# Shaping a helical minibinder against a COQ10 START domain protein

The target is a coenzyme Q-binding protein COQ10 START domain-containing protein from a Chloroflexota bacterium, possibly shown as a single domain.

Target sequence: MGAGRLGLTTYHFVTDWRFTAALQKVWSVVLDIERYPGWWKNFRRVQITRGDGKSVGSVIACEVRGSLPYSLNYALEVREAEEYRHILLRSTGDLVGTGRWEFSEAEPGIVKALYHWDVATTNPILNVVTPLAKGALARNHEQVMANGYAALRPHVES

Starting binder: SIKKYLKKQIAKYEKKLAALKKQAAKIGKKAIKVYNKWAKYMKENPGIDPDKDKVAMKLAKKINKYVDKAKVIGKKQHAVVDIMDALDEELAKQ

Computed backbone of the complex, before any changes:
């Protein structure tokens, strides 16, 4: 844990997705990570490298491209999984930290999918040029999540 | 003494880490200049595909070279921090 000595910039994002859909369907599509490149085009490559991609101990290698002119490459390890409730992920690689999906029924027929992404970059170039670099990475993440929401809604709400 | 030796080693690696941070800063300044050109080009040409447009691709390639150089420096920074953490741990035992 050398983030303090390196002065790494940390990022804390929360994304709130709402669907008029069945909870089980939203859960199933979100957990089917290998299909992401087919509908969530920001995920350029997804490869399960350990396990089934859903169970604790699974590892998934991701290449993600947002608004920045380069890809972020990181691996996600499933640390906790509670069916229809939450998934806790640990990220290593270009982004180090945690991701957490939380699913609930906000109102009858309305699914809330809340995503926490709490990470630091391992590339020092982004630590040098704040606030521009910090804003650019935030915008990159926001675009990835906005694209995901727009793509997922027709799949789960129809 | 062992304690004096460990403190000297920590100071040595602090200097090495500072030099690596300076290297990253120089790369970052160069990368931002190219990024600004890329961003301006994209703003002026909103209908293009940045993965197919030759000008956008050339600018992105320059940015990616700086990103790759910075990754190498980042690995060196982590290695230095790992050594310093081990030295801190040994110093605490004294």
């Amino acid at each position: 844990m050398g983030a303090g000595r390196l002065g790494l910039t940390t990022y804390h994002f929360v994304t709130d997705w709402r669907f008029t859909a069945a909870l089980q369907k939203v859960w199933s599509v979100v957990l089917d990570i290998e299909r992401y490149p087919g509908w969530w085009k920001n995920f350029r490559r997804v490869q399960i490298t350990r396990g089934d991609g859903k169970s604790v101990g699974s590892v998934i290698a991701c290449e993600v491209r947002g608004s920045l002119p380069y890809s972020l490459n990181y691996a996600l390890e499933v640390r906790e999984a509670e069916e229809y409730r939450h998934i806790l992920l640990r990220s290593t690689g270009d982004l180090v930290g945690t991701g957490r999906w939380e699913f609930s029924e906000a109102e009858p027929g309305i699914v809330k999918a809340l995503y926490h992404w709490d990470v630091a970059t391992t590339n020092p170039i982004l630590n040098v040029v704040t606030p521009l670099a910090k804003g650019a990475l935030a915008r990159n993440h926001e675009q990835v999540m906005a694209n995901g929401y727009a793509a997922l809604r027709p799949h789960v709400e129809s | 003494s062992i304690k004096k030796y460990l403190k000297k080693q920590i100071a040595k690696y602090e200097k090495k880490l500072a030099a690596l941070k300076k290297q990253a800063a120089k790369i970052g300044k160069k990368a931002i200049k190219v990024y600004n050109k890329w961003a301006k080009y994209m703003k002026e040409n909103p209908g293009i595909d940045p993965d197919k447009d030759k000008v956008a691709m050339k600018l992105a390639k320059k940015i990616n070279k700086y990103v790759d150089k910075a990754k190498v420096i980042g690995k060196k920074q982590h290695a230095v921090v790992d050594i310093m953490d081990a030295l801190d741990e040994e110093l605490a035992k004294q």

The 94-residue binder has two helices joined by a loop. They lie across a hydrophobic patch formed by target P69, Y70, P124, I125 and L132, and reach target R5 and L6 near the N-terminus. Target R5, R44, R65 and D94 provide salt bridges.

All structures and outcomes here are computed predictions, with no assay behind them. Each trial modifies the baseline, the best design so far. Residues belong to the binder unless marked as the target's.

## The face of helix 1

Trial 1. What does A24→R/A31→L/Y35→L do?

Result: The set is predicted to be deleterious. A24 rests on target P124; arginine keeps that contact, reaches target N127 and hydrogen-bonds to the target T122 backbone. L31 stays on target I125, while position 35 shifts there from target P69. Elsewhere, D51 loses its salt bridge to target R44, and V67 loses target Y70 and N123. These losses may outweigh the gains.

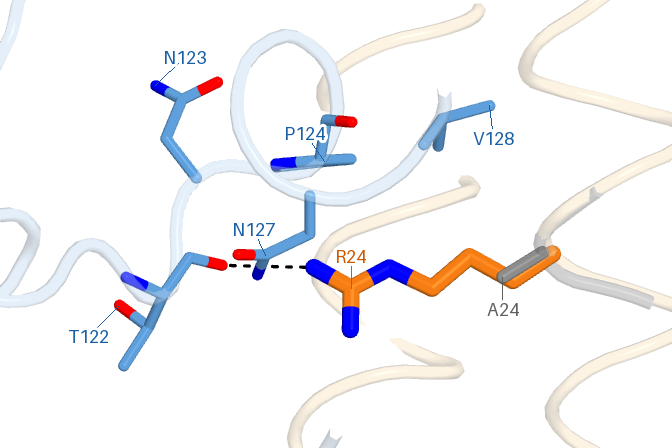
A24→R near target T122, P124 and N127, with the old side chain gray, the new one orange and target residues blue. Here and below, any dashes link polar atoms that lie close in one sampled model; the text counts only contacts that most of the models share.

Trial 2. How does L17→F/A24→S/I32→V fare?

Result: The prediction is deleterious. F17 engages target R5 and L6 more fully than leucine, but S24 leaves target P124, and the shorter V32 no longer reaches target V129 and L132. Backbone hydrogen bonds involving K21 and V67 also disappear. Thinner hydrophobic coverage is a plausible cause.

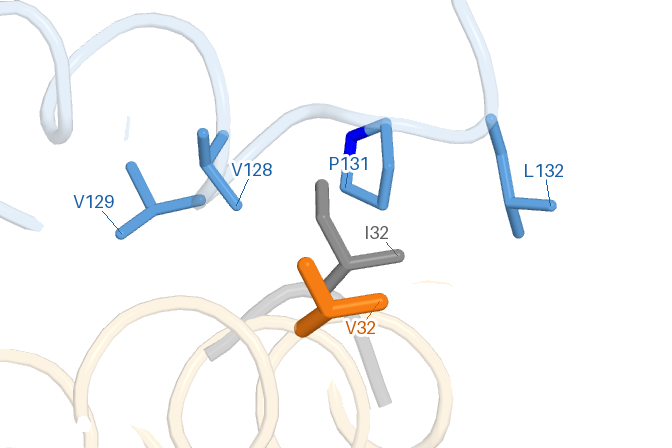
I32→V near target V128, V129 and L132.

Trial 3. Does I27→L matter?

Result: It is predicted to be neutral. Both isomers only graze target I125, so branching here seems unimportant. V81 loses contact with target G2 at no evident cost.

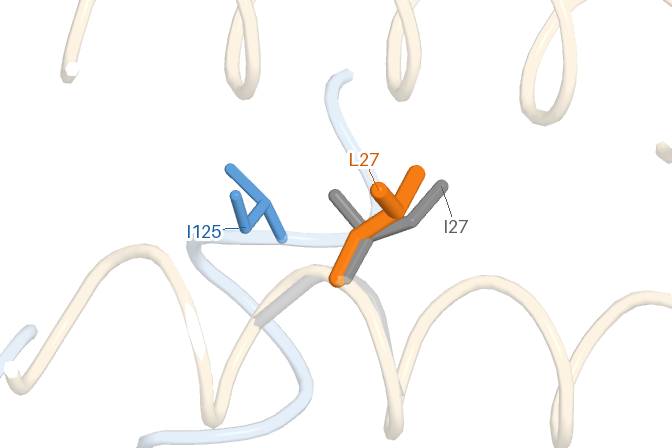
I27→L beside target I125.

## The two helices and their connecting loop

Trial 4. What follows from A24→I/I63→P/D88→K?

Result: The combination is predicted to be strongly deleterious, and no reliable bound arrangement emerges. Each substitution carries a risk. Isoleucine adds bulk against target P124, proline can break helix 2 where I63 meets target P69, and lysine puts a positive charge where D88 pairs with target R5. Their effects cannot be separated.

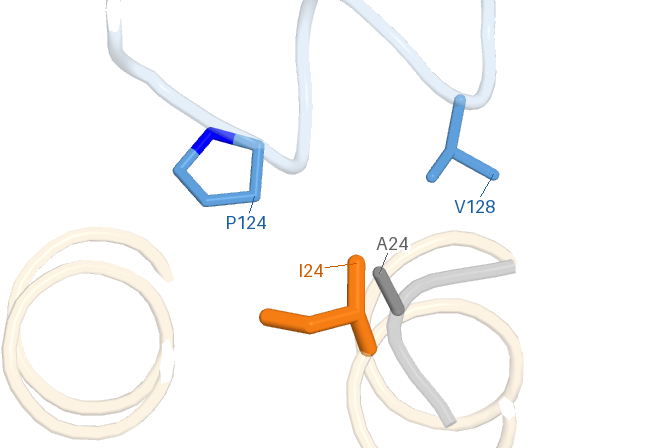
A24→I near target P124 and V128.

Trial 5. What is the effect of I27→V/Y35→F/D51→A?

Result: It is predicted to be deleterious. V27 settles against target I125, and F35 trades target P69 for target L68 and L132. Alanine cannot keep the salt bridges from D51 to target R44 and R65, and D85 also loses target R5. The missing charge pairs may explain the decline.

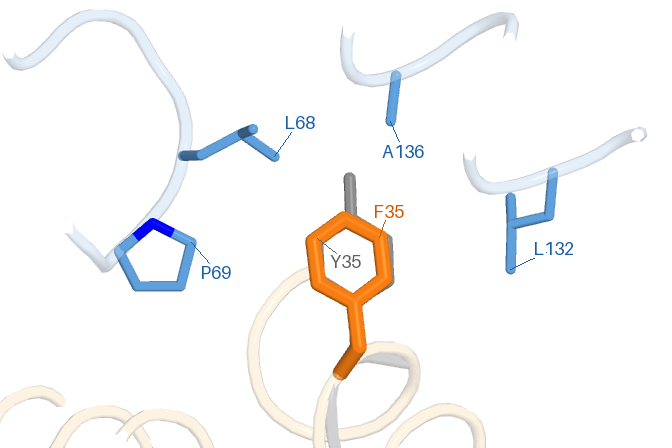
Y35→F near target L68, P69 and L132.

Trial 6. How does the binder respond to D51→W/V67→L/G74→L?

Result: The predicted effect is deleterious. W51 lies against target R65, P69 and Y70 but forms no salt bridge. L67 keeps target Y70 and adds target I125, without the backbone hydrogen bond to target N123. L74 presses on target T122 and P124, which glycine only brushes, while A24 loses target P124. Added hydrophobic contact apparently fails to repay the lost polar bonds.

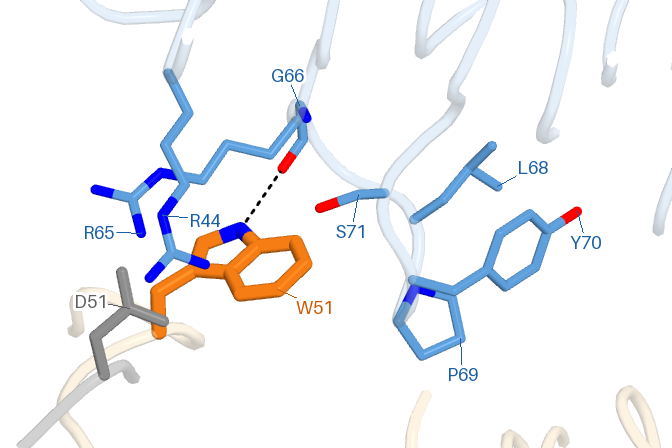
D51→W near target R44, R65, P69 and Y70.

Trial 7. What happens with I32→M/D51→L/A70→S?

Result: This set is predicted to be deleterious. M32 keeps target L132 but loses target V129. L51 touches target R65 without pairing with its charge. S70 stays on target I125 and exchanges contact with target P124 for a hydrogen bond to target N123. The uncharged replacements at 51 all appear in poorer designs, which suggests that the acid matters, although none is tested alone.

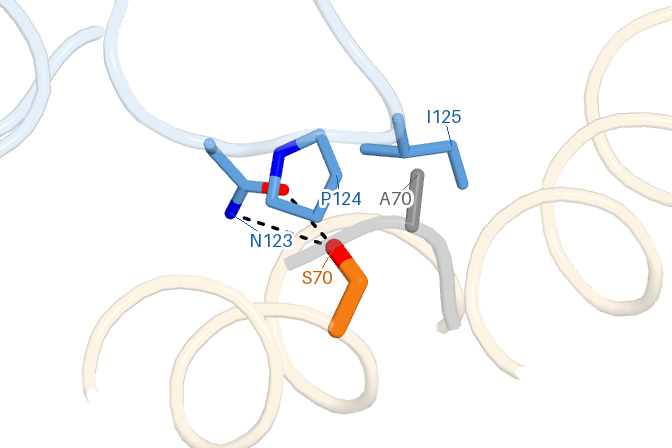
A70→S beside target N123, P124 and I125.

## Around target R5, I125 and D94

Trial 8. Where does K21→T/A60→M/A70→R lead?

Result: It is predicted to be strongly deleterious, leaving no trustworthy model of the complex. In the baseline, K21 bonds to the target R5 backbone, A60 skims target P69, and A70 sits against target P124 and I125. Threonine may be too short for the first role, and methionine or arginine may crowd the other sites.

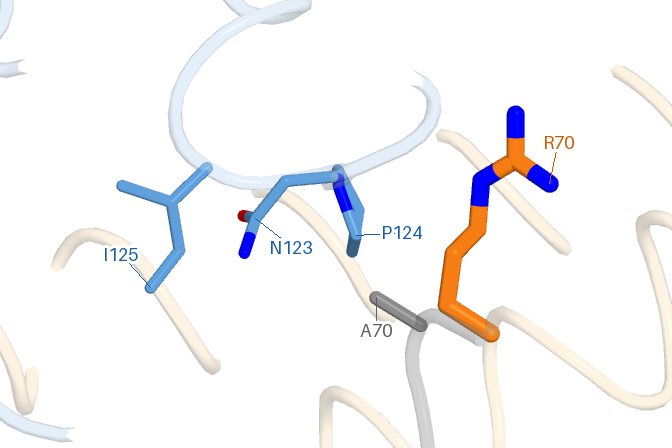
A70→R beside target N123, P124 and I125.

Trial 9. What does K21→Q/A24→G/K71→Y change?

Result: The outcome is predicted to be deleterious. Q21 loses the hydrogen bond to the target R5 backbone, and G24 gives up target P124. Y71 touches target L126 and hydrogen-bonds to target D94, but lacks the charge for lysine's salt bridge. D85 and V67 lose polar links too, so the cost may be spread across the interface.

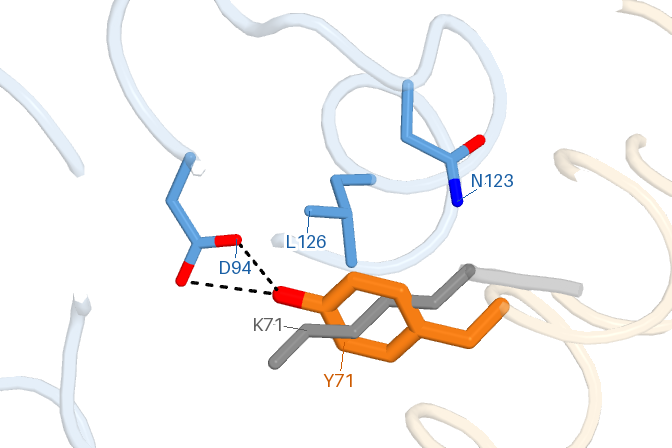
K71→Y near target D94, N123 and L126.

Trial 10. How does A31→E/I32→Y/M84→Y compare with the baseline?

Result: It is predicted to be deleterious. E31 brings a charge to a hydrophobic patch and makes little contact with target I125, where alanine sits closely. Y32 keeps target L132 but not target V129. Y84 moves from target R5 to target M1, while Q77 and V81 lose contacts nearby. Both regions appear to fit less well.

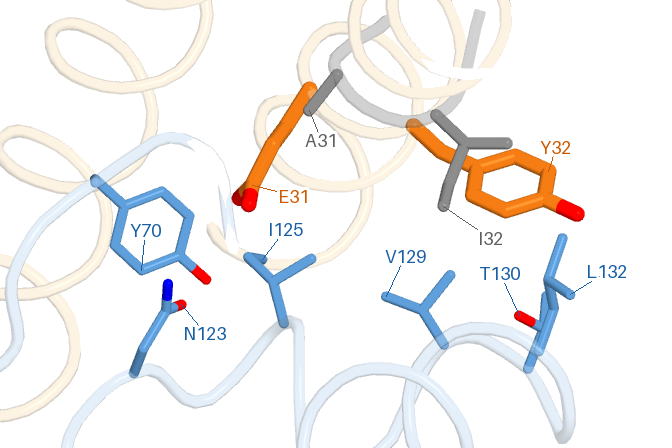
I32→Y and A31→E near target Y70, I125, V129 and L132.

Trial 11. What comes of A31→F/D51→E/V67→I?

Result: The set is predicted to be beneficial and becomes the baseline. F31 offers target I125 a broad ring in place of a methyl group. E51 keeps the salt bridge to target R44, though not to target R65. I67 preserves both the contact with target Y70 and the backbone hydrogen bond to target N123. Y35 shifts from target P69 to target L68. The gain may come from adding hydrophobic bulk while retaining polar anchors, but no substitution can be credited alone.

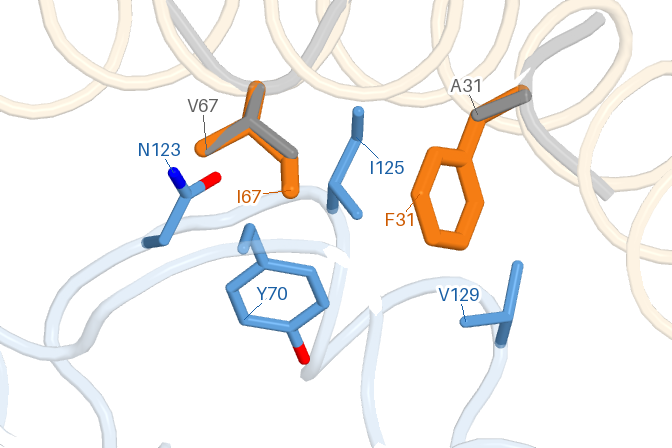
V67→I and A31→F near target Y70, N123 and I125.

Trial 12. What does K71→N do on its own?

Result: It is predicted to be strongly deleterious. The short, neutral asparagine hydrogen-bonds to target N123 and abandons the salt bridge with target D94. Because the substitution is isolated, this is good evidence that the lysine matters, probably through its charge and reach. The tyrosine in trial 9 fits that reading.

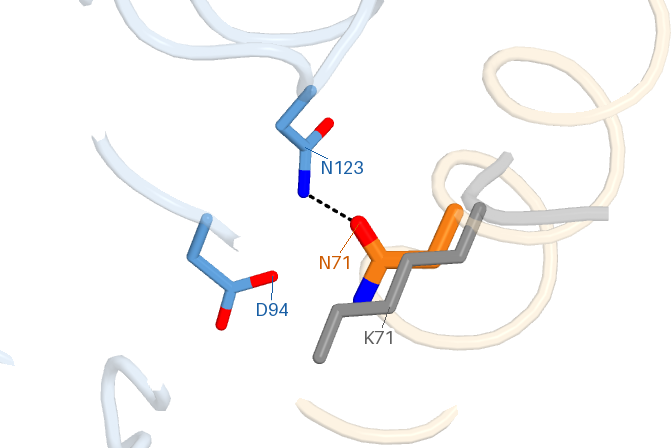
K71→N near target D94 and N123.

Trial 13. Is the design sensitive to D68→N?

Result: The prediction is neutral, and the baseline stays. Neither side chain makes lasting contact with the target, which probably explains why this charge is dispensable.

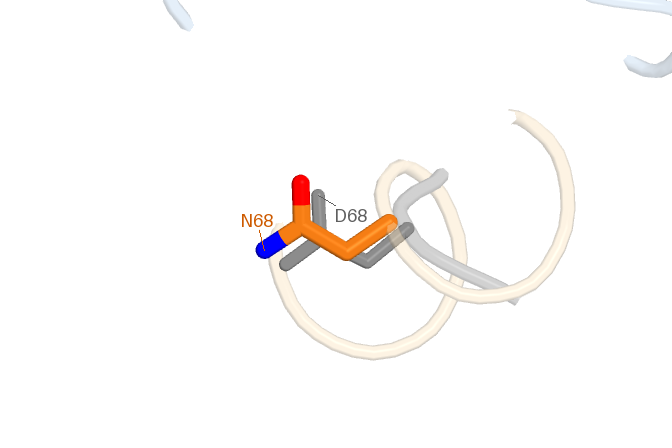
D68→N, with no target residue close enough to be drawn.

## The hydrophobic patch and its edges

Trial 14. What is the outcome of G28→A/Y35→I/M84→A?

Result: These substitutions are predicted to be beneficial, and all are carried forward. A28 rests on target I125, which glycine only skims, and alanine generally stabilizes helices better. I35 keeps target L68 while releasing target L132, and A84 still touches target R5 despite being smaller. F31 gains target L126, and A60 gains target P69. Closer seating of the helices is one possible explanation.

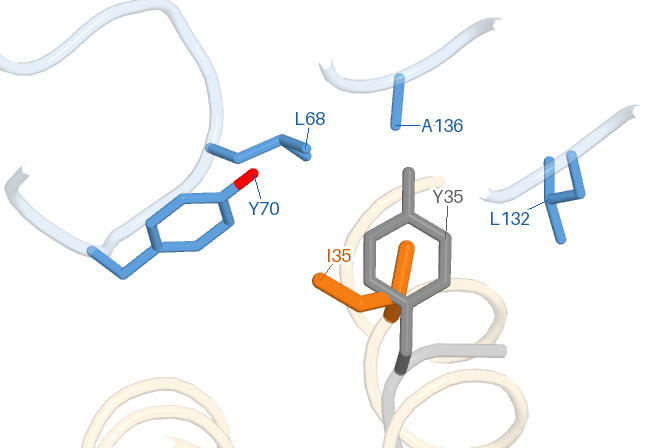
Y35→I near target L68, Y70 and L132.

Trial 15. How does F31→I/A70→S/H78→N perform?

Result: It is predicted to be deleterious. F31 spans target Y70, I125 and L126, whereas isoleucine holds none of them steadily. S70 again swaps target P124 for a hydrogen bond to target N123. N78 keeps target M1 but loses target L6, and A28 comes off target I125. Losing the ring is a likely contributor, since leucine and glutamate at 31 also appear in poorer designs.

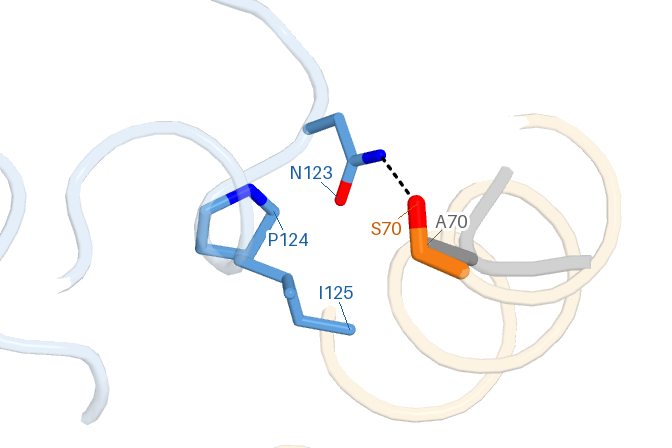
A70→S beside target N123, P124 and I125.

Trial 16. What about A70→G alone?

Result: It is predicted to be beneficial and enters the baseline. Alanine lies against target P124 and I125, while glycine only brushes them. However, I73 now meets target P124, and I32 meets target A133. Removing the methyl group may let the surfaces settle together, consistent with the poorer designs carrying serine or arginine here.

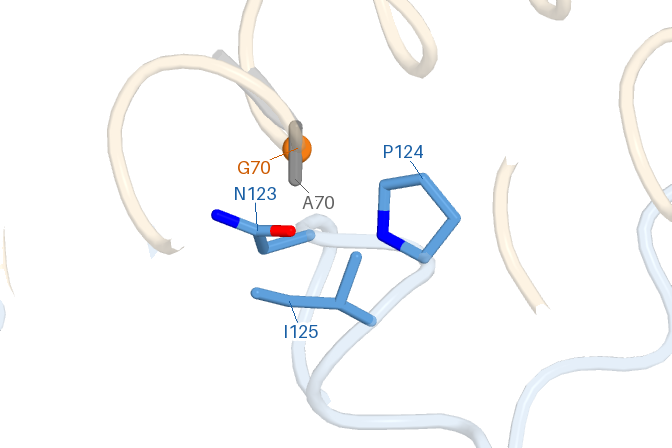
A70→G beside target N123, P124 and I125.

Trial 17. What is the effect of K4→E/N36→A/E44→K?

Result: The set is predicted to be neutral and is not kept. Positions 4 and 44 have no lasting target contact with either charge. A36 gives up a faint touch on target L132, and I32 loses target A133, without evident cost.

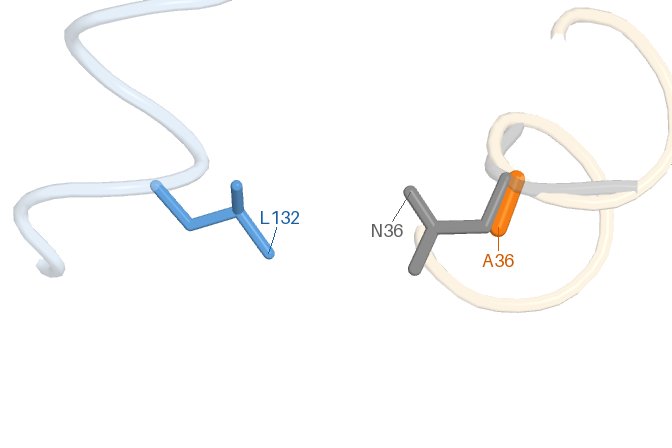
N36→A near target L132.

## The assembled interface

The best design comes from trial 16 and carries G28→A/A31→F/Y35→I/D51→E/V67→I/A70→G/M84→A. It is predicted to be far better than the start, with a confidently modelled interface.

Final binder: SIKKYLKKQIAKYEKKLAALKKQAAKIAKKFIKVINKWAKYMKENPGIDPEKDKVAMKLAKKINKYIDKGKVIGKKQHAVVDIADALDEELAKQ

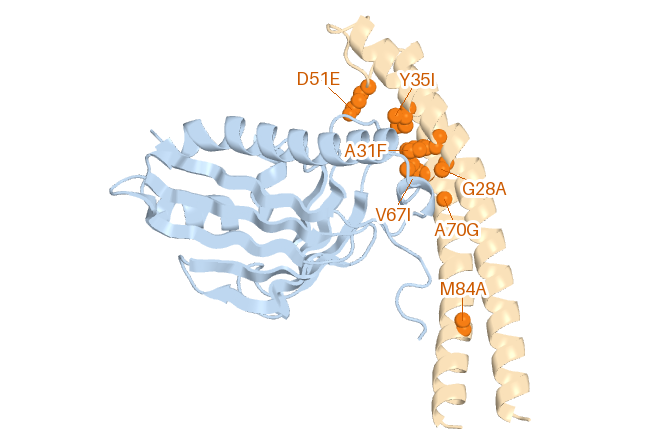
The final complex, with the target pale blue, the binder pale orange and side chains that differ from the start as orange spheres.

## What this target wants

The predictions favor a closely fitted hydrophobic center. F31 covers target Y70, I125 and L126, with small alanines at 24 and 28 against target P124 and I125. Isoleucines at 32, 35, 63 and 67, together with W38, cover target A133 and the loop from target L68 to Y70. Glycine is preferred at 70, apparently to leave room.

Around that center, they favor lysine at 71 for target D94 and an acid at 51 for target R44. The best design also retains D85 and D88 against target R5, and hydrogen bonds from K21 and N64 to the target backbone. The evidence is clearest for positions 70 and 71, which are tested singly.

The predictions argue against neutralizing 51 or 71, enlarging 70, or replacing the ring at 31. Charge in the hydrophobic patch and proline within helix 2 are also suspect, though tested only in combinations. Extra contacts are no sure gain when they displace a salt bridge or crowd a close fit.